The binder covers a mixed helix-and-strand surface of a DUF3293 domain-containing protein from Chloroflexota, lying along an exposed strand and against the neighbouring helices. It is a 64-residue minibinder with three strands and a helix. All structures and binding outcomes here come from prediction rather than measurement.

Target sequence: MSKLHAFITASMTTRYTLETPDGRQLTLSIGISNAELDSLLLQHQAKCYAYMTAFNPQSTTLSTVENEQRHQQLCSELDQRGFRYLTGKAIPDTGEWEPETCVFVFDMPHSVVLELCQAYAQDGAVVGAFESVPKLMFTNPKLLEEFRILLNDGNRLN

Starting binder sequence: MNKIIKIKDEDVLYYFLEIVPKYDENGNLYYVIKVIEEDKNGNEKIIEASEMTEEEFKKLLKRN

Folding the sequences together gives this model.
């Protein structure tokens, strides 16, 4: 299975959870409208969000200690840049991999999403805006190149 | 596809994949798929829009 196909398949079969400040849990899914998510954005006066992880760079499983250190580093960087964020977990529907600790970041520009995901060697992120469905953003240059090749083969894709 | 040259530096186009599951009038699952570009000015453009049956979508993701 190509890395592109694996990335899309995993993303479509993953529950993206986050904990709200009042202790409730929200779950996001690619392409699914979420009124509670829209309310959360409104409450925080946010227009958009990004959902990302520092775990398992290049889709290579690291130890719990290494992954936790990477997560703490990402959080420290978010704090230093003044972003507001909540913690969550990406949980596979099938259980093929261990849940990954993630951050749900308010109002992160797409340029910063790209920068941070590349710094942490991630294939992509989930992004969205008020009253829009969550969608995938490509952040791995190799995956973007694969995707671009598929677009050039329009007869095979479309 | 002229986009292949523009992926360096701050002029890099951001690519998004929007995949929305839907059900037709007979209850069959299908997907509305949009490929979206964002330019350096923040303008989004849908460069691909298609509908695929569940089978077509699985075939799209399939390796041979």
């Amino acid at each position: 299975m190509s890395k592109l196909h694996a990335f899309i398949t995993a993303s479509m079969t993953t529950r993206y959870t986050l904990e709200t400040p009042d202790g409730r849990q929200l779950t996001l899914s690619i392409g699914i409208s979420n009124a509670e998510l829209d309310s959360l954005l409104l409450q925080h006066q946010a227009k958009c969000y990004a959902y990302m992880t520092a775990f398992n760079p290049q889709s290579t499983t690291l130890s719990t200690v290494e992954n936790e250190q990477r997560h703490q580093q990402l959080c420290s960087e978010l704090d230093q840049r003044g972003f507001r964020y909540l913690t969550g977990k990406a949980i596979p529907d099938t259980g093929e991999w261990e849940p990954e600790t993630c951050v749900f970041v308010f109002d992160m520009p797409h340029s910063v999403v790209l920068e941070l995901c590349q710094a942490y060697a991630q294939d992509g992120a989930v992004v969205g805006a008020f009253e829009s469905v969550p969608k995938l953003m490509f952040t791995n240059p190799k995956l973007l190149e694969e995707f671009r090749i598929l677009l050039n083969d329009g007869n095979r894709l479309n | 596809m002229n986009k292949i040259i523009k992926i360096k530096d701050e002029d890099v186009l951001y690519y998004f994949l929007e995949i929305v599951p839907k059900y037709d009038e007979n209850g069959n699952l299908y997907y509305v798929i949009k490929v979206i570009e964002e330019d350096k000015n923040g303008n989004e453009k849908i460069i691909e829009a298609s509908e695929m049956t569940e089978e077509e979508f699985k075939k799209l993701l399939k390796r041979n």

Binder strand 1 pairs with the target strand through backbone hydrogen bonds, from binder Leu17 to target Leu136 and from binder Tyr15 to target Phe138. Each mutant carries replacements in the binder and is compared with the template, the best design up to that point.

## Mutant 1

In the Y31F+E38R mutant, predicted binding is much weaker than in the template. Binder Glu38 hydrogen-bonds to target His110, which the oppositely charged arginine only grazes. The binder shifts, and its Glu44 loses a salt bridge to target Lys135. Position 31 makes no stable contact in either form, so the charge reversal is the likelier cause.

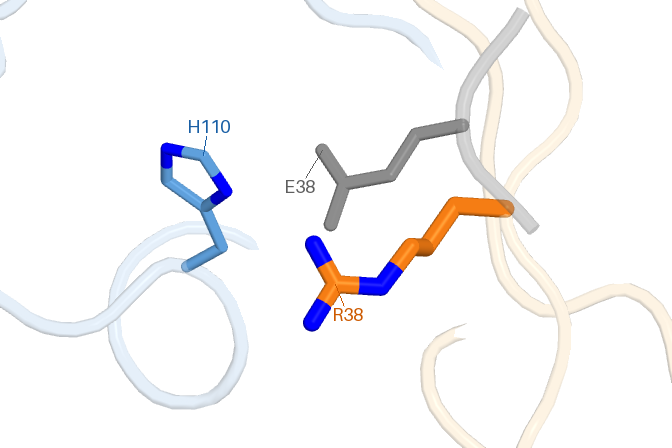
E38R beside target His110, with the old side chain gray, the new one orange and target residues blue. Throughout, dashed lines are the polar contacts of just the one model drawn; a bond that most other predictions lack is treated as absent in the text.

## Mutant 2

For E48D+L61K, the computed consequence is that binding worsens. The shorter aspartate loses binder Glu48's hydrogen bond to target Asn158, and lysine gives up binder Leu61's nonpolar contact with target Ile8. The binder docks differently, and either loss could be responsible.

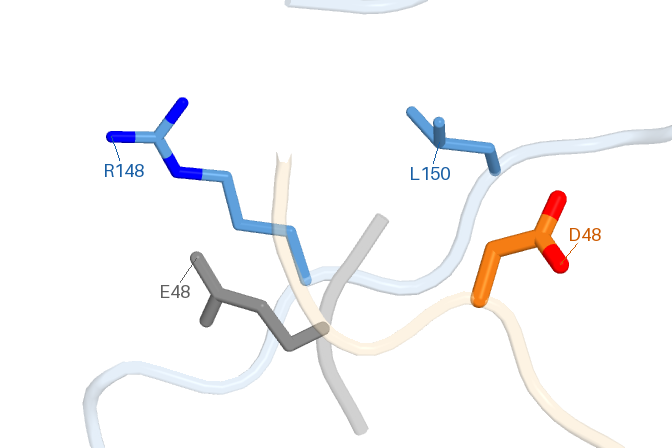
E48D near target Arg148 and Leu150, with the old binder overlaid on the new pose.

## Mutant 3

D11E+L13V+F16H is predicted to cost a great deal of affinity. Binder positions 11 and 13 stay clear of the target. Binder Phe16 lies against target His110, Val127, Lys135, Leu136 and Met137, whereas histidine loses Val127 and Leu136. The smaller, more polar ring probably fills this site poorly.

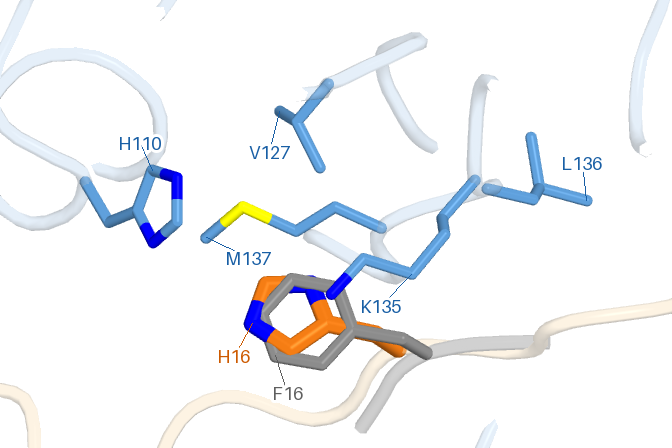
F16H among target His110, Val127, Lys135, Leu136 and Met137.

## Mutant 4

In the L17E+E38N+L61G mutant, the modelled association is far weaker. No reliable binding geometry emerges, so the new contacts are unknown. Glutamate would put a charge where binder Leu17 meets target Ile8, Leu136 and Phe138, and glycine removes a helix side chain that also meets Ile8. Both are plausible liabilities, as is altering the partner of target His110.

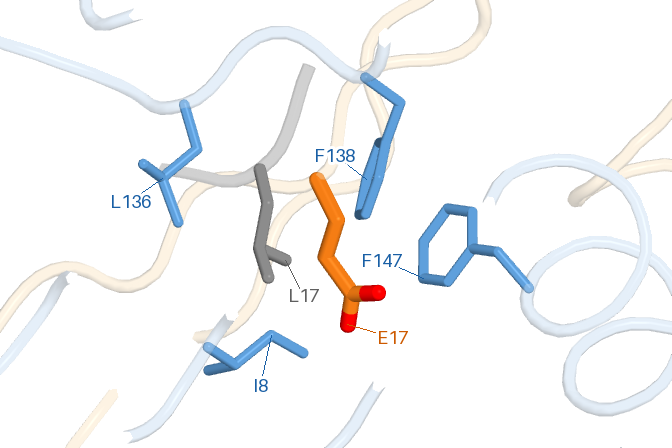
L17E overlaid on the earlier pose, with target Ile8, Leu136, Phe138 and Phe147.

## Mutant 5

With I19R+L61F+R63I, predicted binding deteriorates sharply. Binder Arg19 keeps isoleucine's contact with target Met12 and adds a hydrogen bond to its backbone. Binder Phe61 reaches target His5 and Phe147 as well as Ile8, while position 63 loses a marginal contact. However, the binder moves, and its Pro21 leaves target Gly31. The bulkier side chains may gain their contacts at the expense of overall fit.

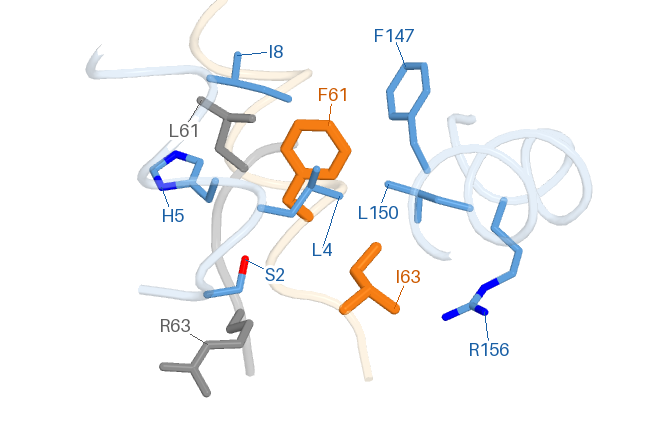
L61F and R63I near target His5, Ile8, Phe147 and Leu150, with the old binder overlaid on the new pose.

## Mutant 6

L17W+F57L+R63K gives a large expected loss of affinity. Binder Trp17 lies toward target Leu144, Phe147 and Leu151, and its backbone bonds to Phe138 instead of Leu136, taking over from binder Tyr15. Binder residue 57 moves from target Met12 to Phe147, and residue 63 remains peripheral. The strand pairing appears to slip, perhaps because tryptophan cannot occupy leucine's site.

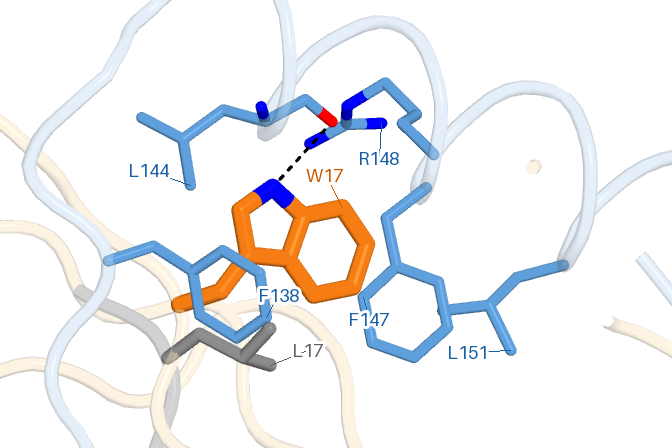
L17W with target Phe138, Leu144, Phe147, Arg148 and Leu151, the old binder overlaid on the new pose.

## Mutant 7

In the I19M+V20Q+E38S mutant, binding is computed to be much weaker. Binder Met19 still meets target Met12 and position 20 stays marginal, but binder Ser38 loses the hydrogen bond to target His110. Binder Glu18 and Pro21 also lose touch with target Val133 and Gly31, respectively. Both the missing bond and a loosened strand end may contribute.

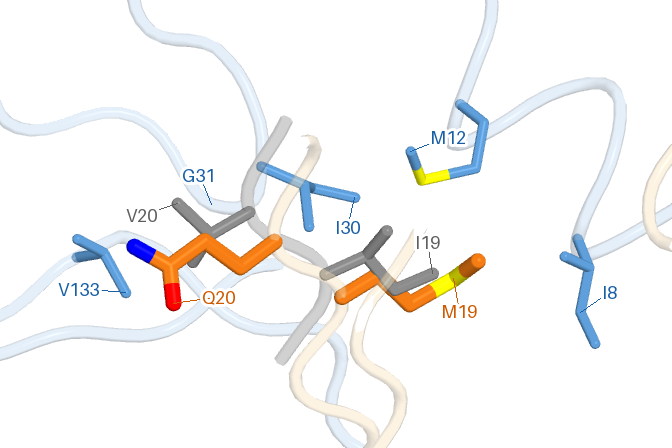
I19M and V20Q near target Ile8, Met12, Gly31 and Val133.

## Mutant 8

For Y14F+K58E, the prediction is that binding improves. Binder Phe14 keeps tyrosine's contacts with target His110, Ser111, Leu114 and Met137, so the hydroxyl seems dispensable. Binder Glu58 hydrogen-bonds to target His5, where lysine had no lasting contact. Elsewhere, binder Glu37 forms a salt bridge with target Arg148, and binder Phe57 and Leu60 reach target Ile8 and Leu150, respectively. The helix may sit better, though neither replacement is tested alone. This mutant becomes the template.

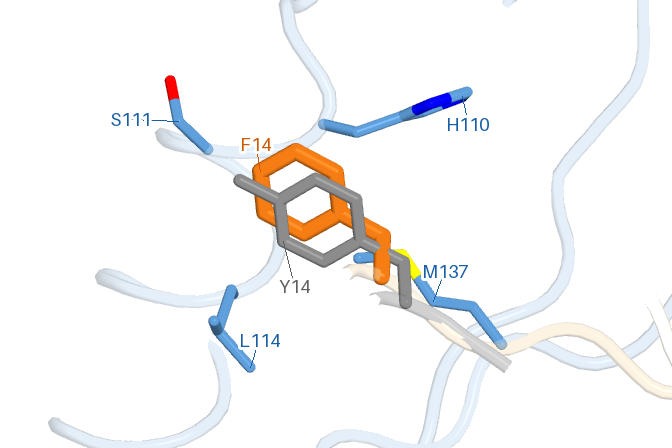
Y14F against target His110, Ser111, Leu114 and Met137.

## Mutant 9

M1L+Y15I makes no real difference to predicted affinity. Binder residue 1 is off the interface. Binder Ile15 preserves the backbone bond to target Phe138 and the contact with Leu144, trading Arg148 for nonpolar contacts with Phe138 and Phe147. An aromatic ring seems unnecessary here. The template is unchanged.

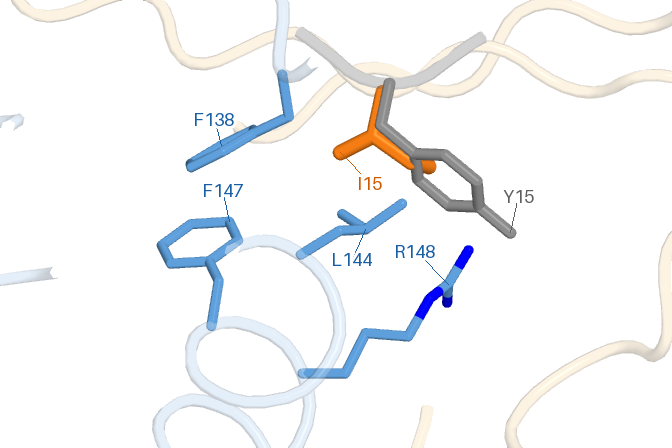
Y15I with target Phe138, Leu144, Phe147 and Arg148.

## Mutant 10

In the F16H+S50A+K62E mutant, the predicted interaction is far weaker. Binder His16 retains target Lys135 and Met137 but loses His110 and Val127. Binder position 50 stays marginal, and Glu62 meets target His5 as lysine did. The polar links from binder Glu37 and Glu58 disappear. F16H is shared with mutant 3, strengthening the inference that this site prefers phenylalanine.

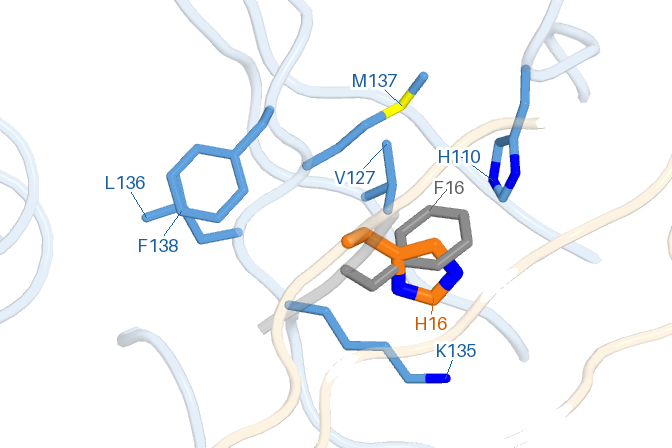
F16H among target His110, Val127, Lys135 and Met137.

## Mutant 11

With L17I+E38M+R63A, modelled binding worsens greatly. Like tryptophan before it, binder Ile17 bonds to the backbone of target Phe138 rather than Leu136 and leaves Ile8. Binder Met38 rests against target His110, Ser111 and Leu114 without the hydrogen bond, and Ala63 loses only fleeting contacts. The slipped pairing suggests that leucine's shape matters as well as its hydrophobicity.

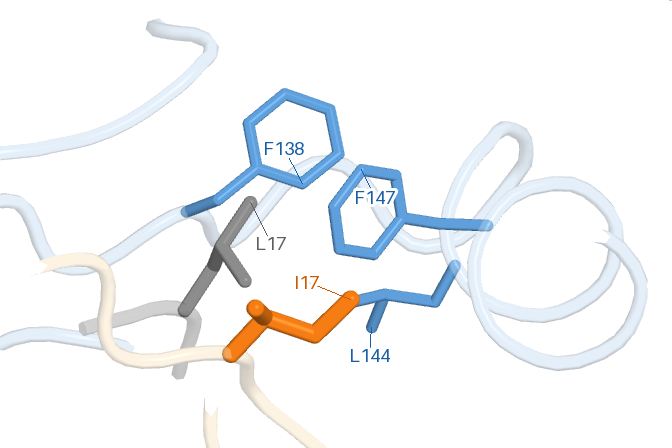
L17I with target Phe138, Leu144 and Phe147, the old binder overlaid on the new pose.

## Mutant 12

E38K+E48T+L60R is expected to lower affinity. Binder Lys38 touches target His110 without hydrogen-bonding to it, and position 48 remains marginal. Binder Arg60 only brushes target Leu150, against which leucine sat well. The binder shifts and loses its salt bridge to target Lys135. Positive charge probably suits neither position 38 nor 60.

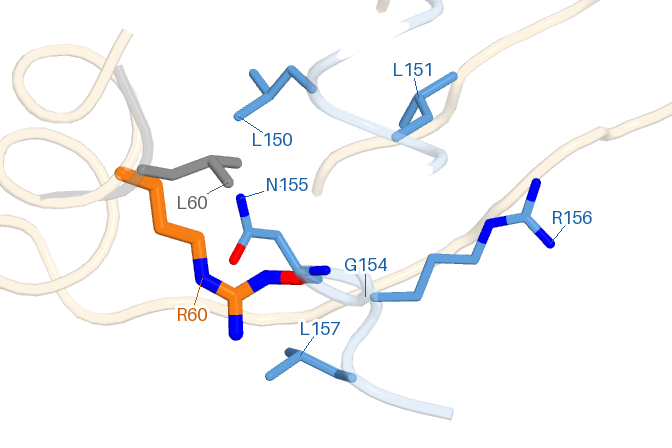
L60R near target Leu150, Asn155, Arg156 and Leu157.

## Mutant 13

In the Y15I+E48Q+N64S mutant, predicted binding is stronger than in the template. Binder Ile15 keeps the strand pairing and meets target Phe138 and Leu144. Binder Gln48 settles against target Leu151, which glutamate only skimmed. Binder Ser64 retains asparagine's hydrogen bond to target Ser2 and adds contacts with Leu4 and Leu150, while binder Tyr31 and Phe57 reach target Met12. Since Y15I appears neutral in mutant 9, the gain may lie with the other replacements or the combination. This mutant becomes the template.

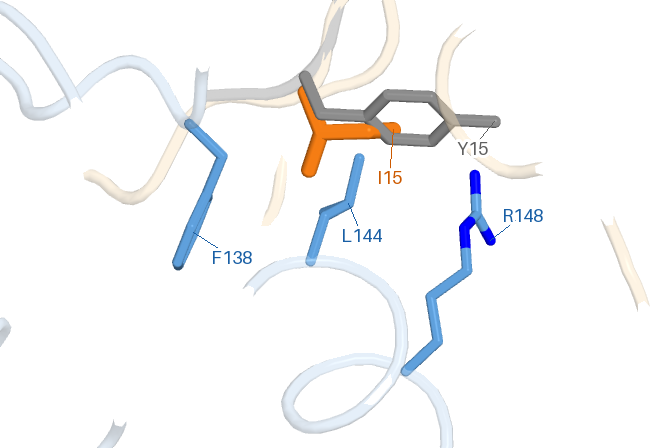
Y15I with target Phe138, Leu144 and Arg148.

## Mutant 14

For I5F+M52L+K59E, computed binding holds. None of these binder positions engages the target before or after, which probably explains the tolerance, although binder Phe57 loses contact with target Ile8. The template is retained.

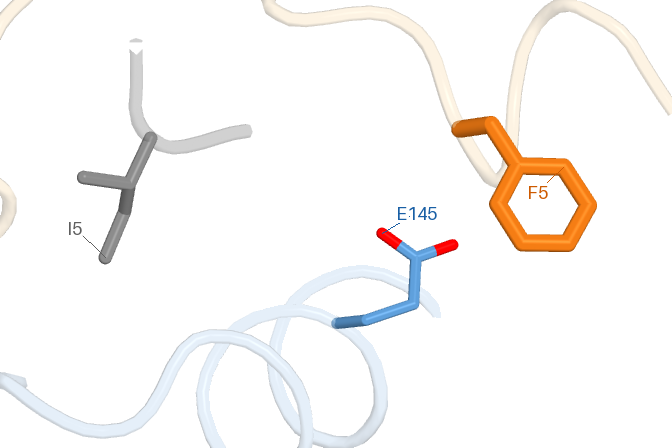
I5F near target Glu145, with the old binder overlaid on the new pose.

## Mutant 15

N2S+I4S leaves expected affinity essentially unchanged. Both residues lie in the binder's N-terminal loop and make no persistent target contact in either form. The replacements are not kept.

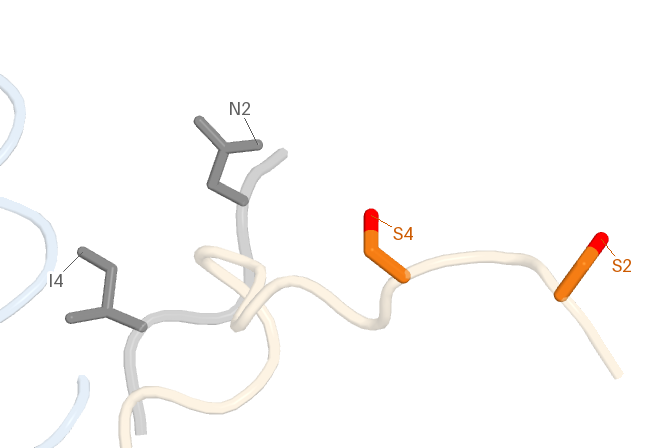
N2S and I4S, with the old binder overlaid on the new pose and no target residue close enough to draw.

## Mutant 16

In the N2S+I4S+S50A mutant, predicted binding is about as strong as in the template. Comparison with mutant 15 isolates binder Ala50, which gains contacts with target Leu157 and Asn158. These terminal residues seem to offer little, and the template stands.

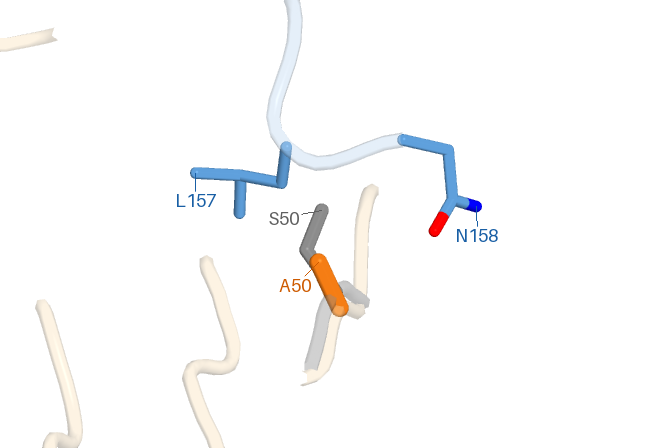
S50A beside target Leu157 and Asn158.

## Mutant 17

With I4S+I5F+K40Q, modelled binding stays level. All are binder loop positions without stable target contacts, so their size and charge apparently matter little. None is carried forward.

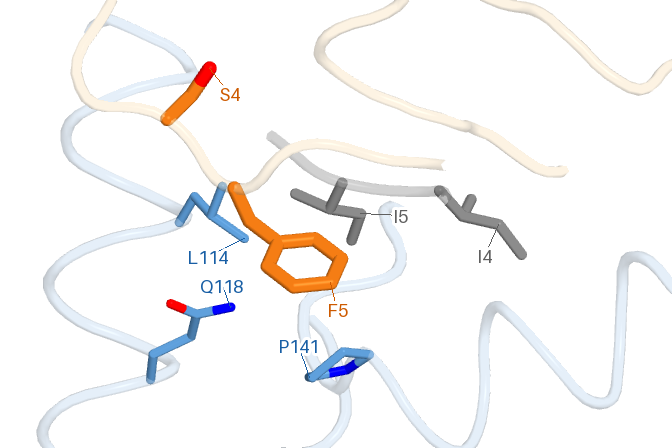
I4S and I5F with target Leu114, Gln118 and Pro141, the old binder overlaid on the new pose.

## Mutant 18

E44S+K62M has no appreciable effect on predicted affinity. Binder Ser44 loses the salt bridge to target Lys135, and Met62 grazes target His5 as lysine did. The bridge thus seems dispensable, perhaps because water competes for its charges, and its loss in mutants 1 and 12 is unlikely to explain those outcomes. The template is retained.

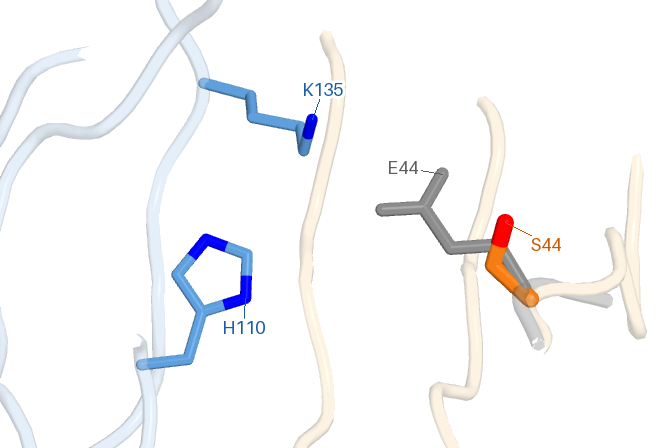
E44S near target His110 and Lys135.

## Final design and target preferences

The best design is mutant 13, which carries Y14F+Y15I+E48Q+K58E+N64S. It is predicted to bind better than the starting design, with a confidently modelled interface.

Final binder sequence: MNKIIKIKDEDVLFIFLEIVPKYDENGNLYYVIKVIEEDKNGNEKIIQASEMTEEEFEKLLKRS

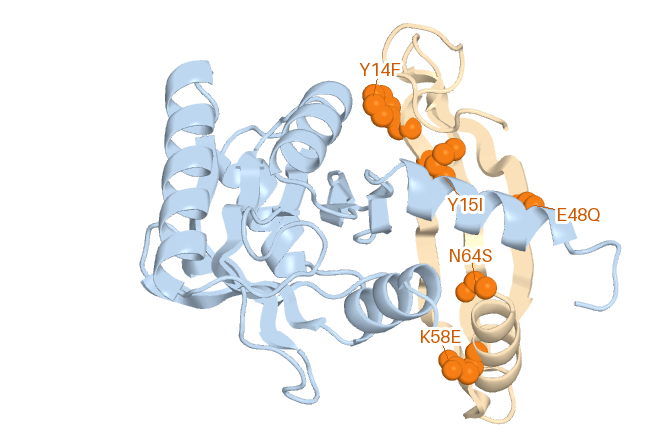
The final complex, with the target pale blue, the binder pale orange and side chains that differ from the start as orange spheres.

The predictions favor a binder strand paired with target Leu136 and Phe138 and carrying nonpolar side chains on both faces. On one face, binder Phe14 and Phe16 cover the patch around target His110 and Met137. On the other, binder Leu17 meets target Ile8, Phe138 and Phe147, with Ile19 against Met12 and either isoleucine or tyrosine at position 15. Binder Glu38 is favored as a hydrogen-bond partner for target His110: every mutant replacing it fares worse, although always with other changes present.

On the binder helix, the models favor nonpolar Phe57, Leu60 and Leu61 against target Ile8, Met12 and Leu150, with Glu58 bonding to target His5. Binder Gln48 and Ser64 add contacts at the edges, while the N-terminal loop and position 44 tolerate change. The predictions argue against histidine at binder position 16, against charge, extra bulk or beta-branching at 17, against charged residues at the nonpolar sites 19, 60 and 61, and against new contacts that come with a slipped strand pairing.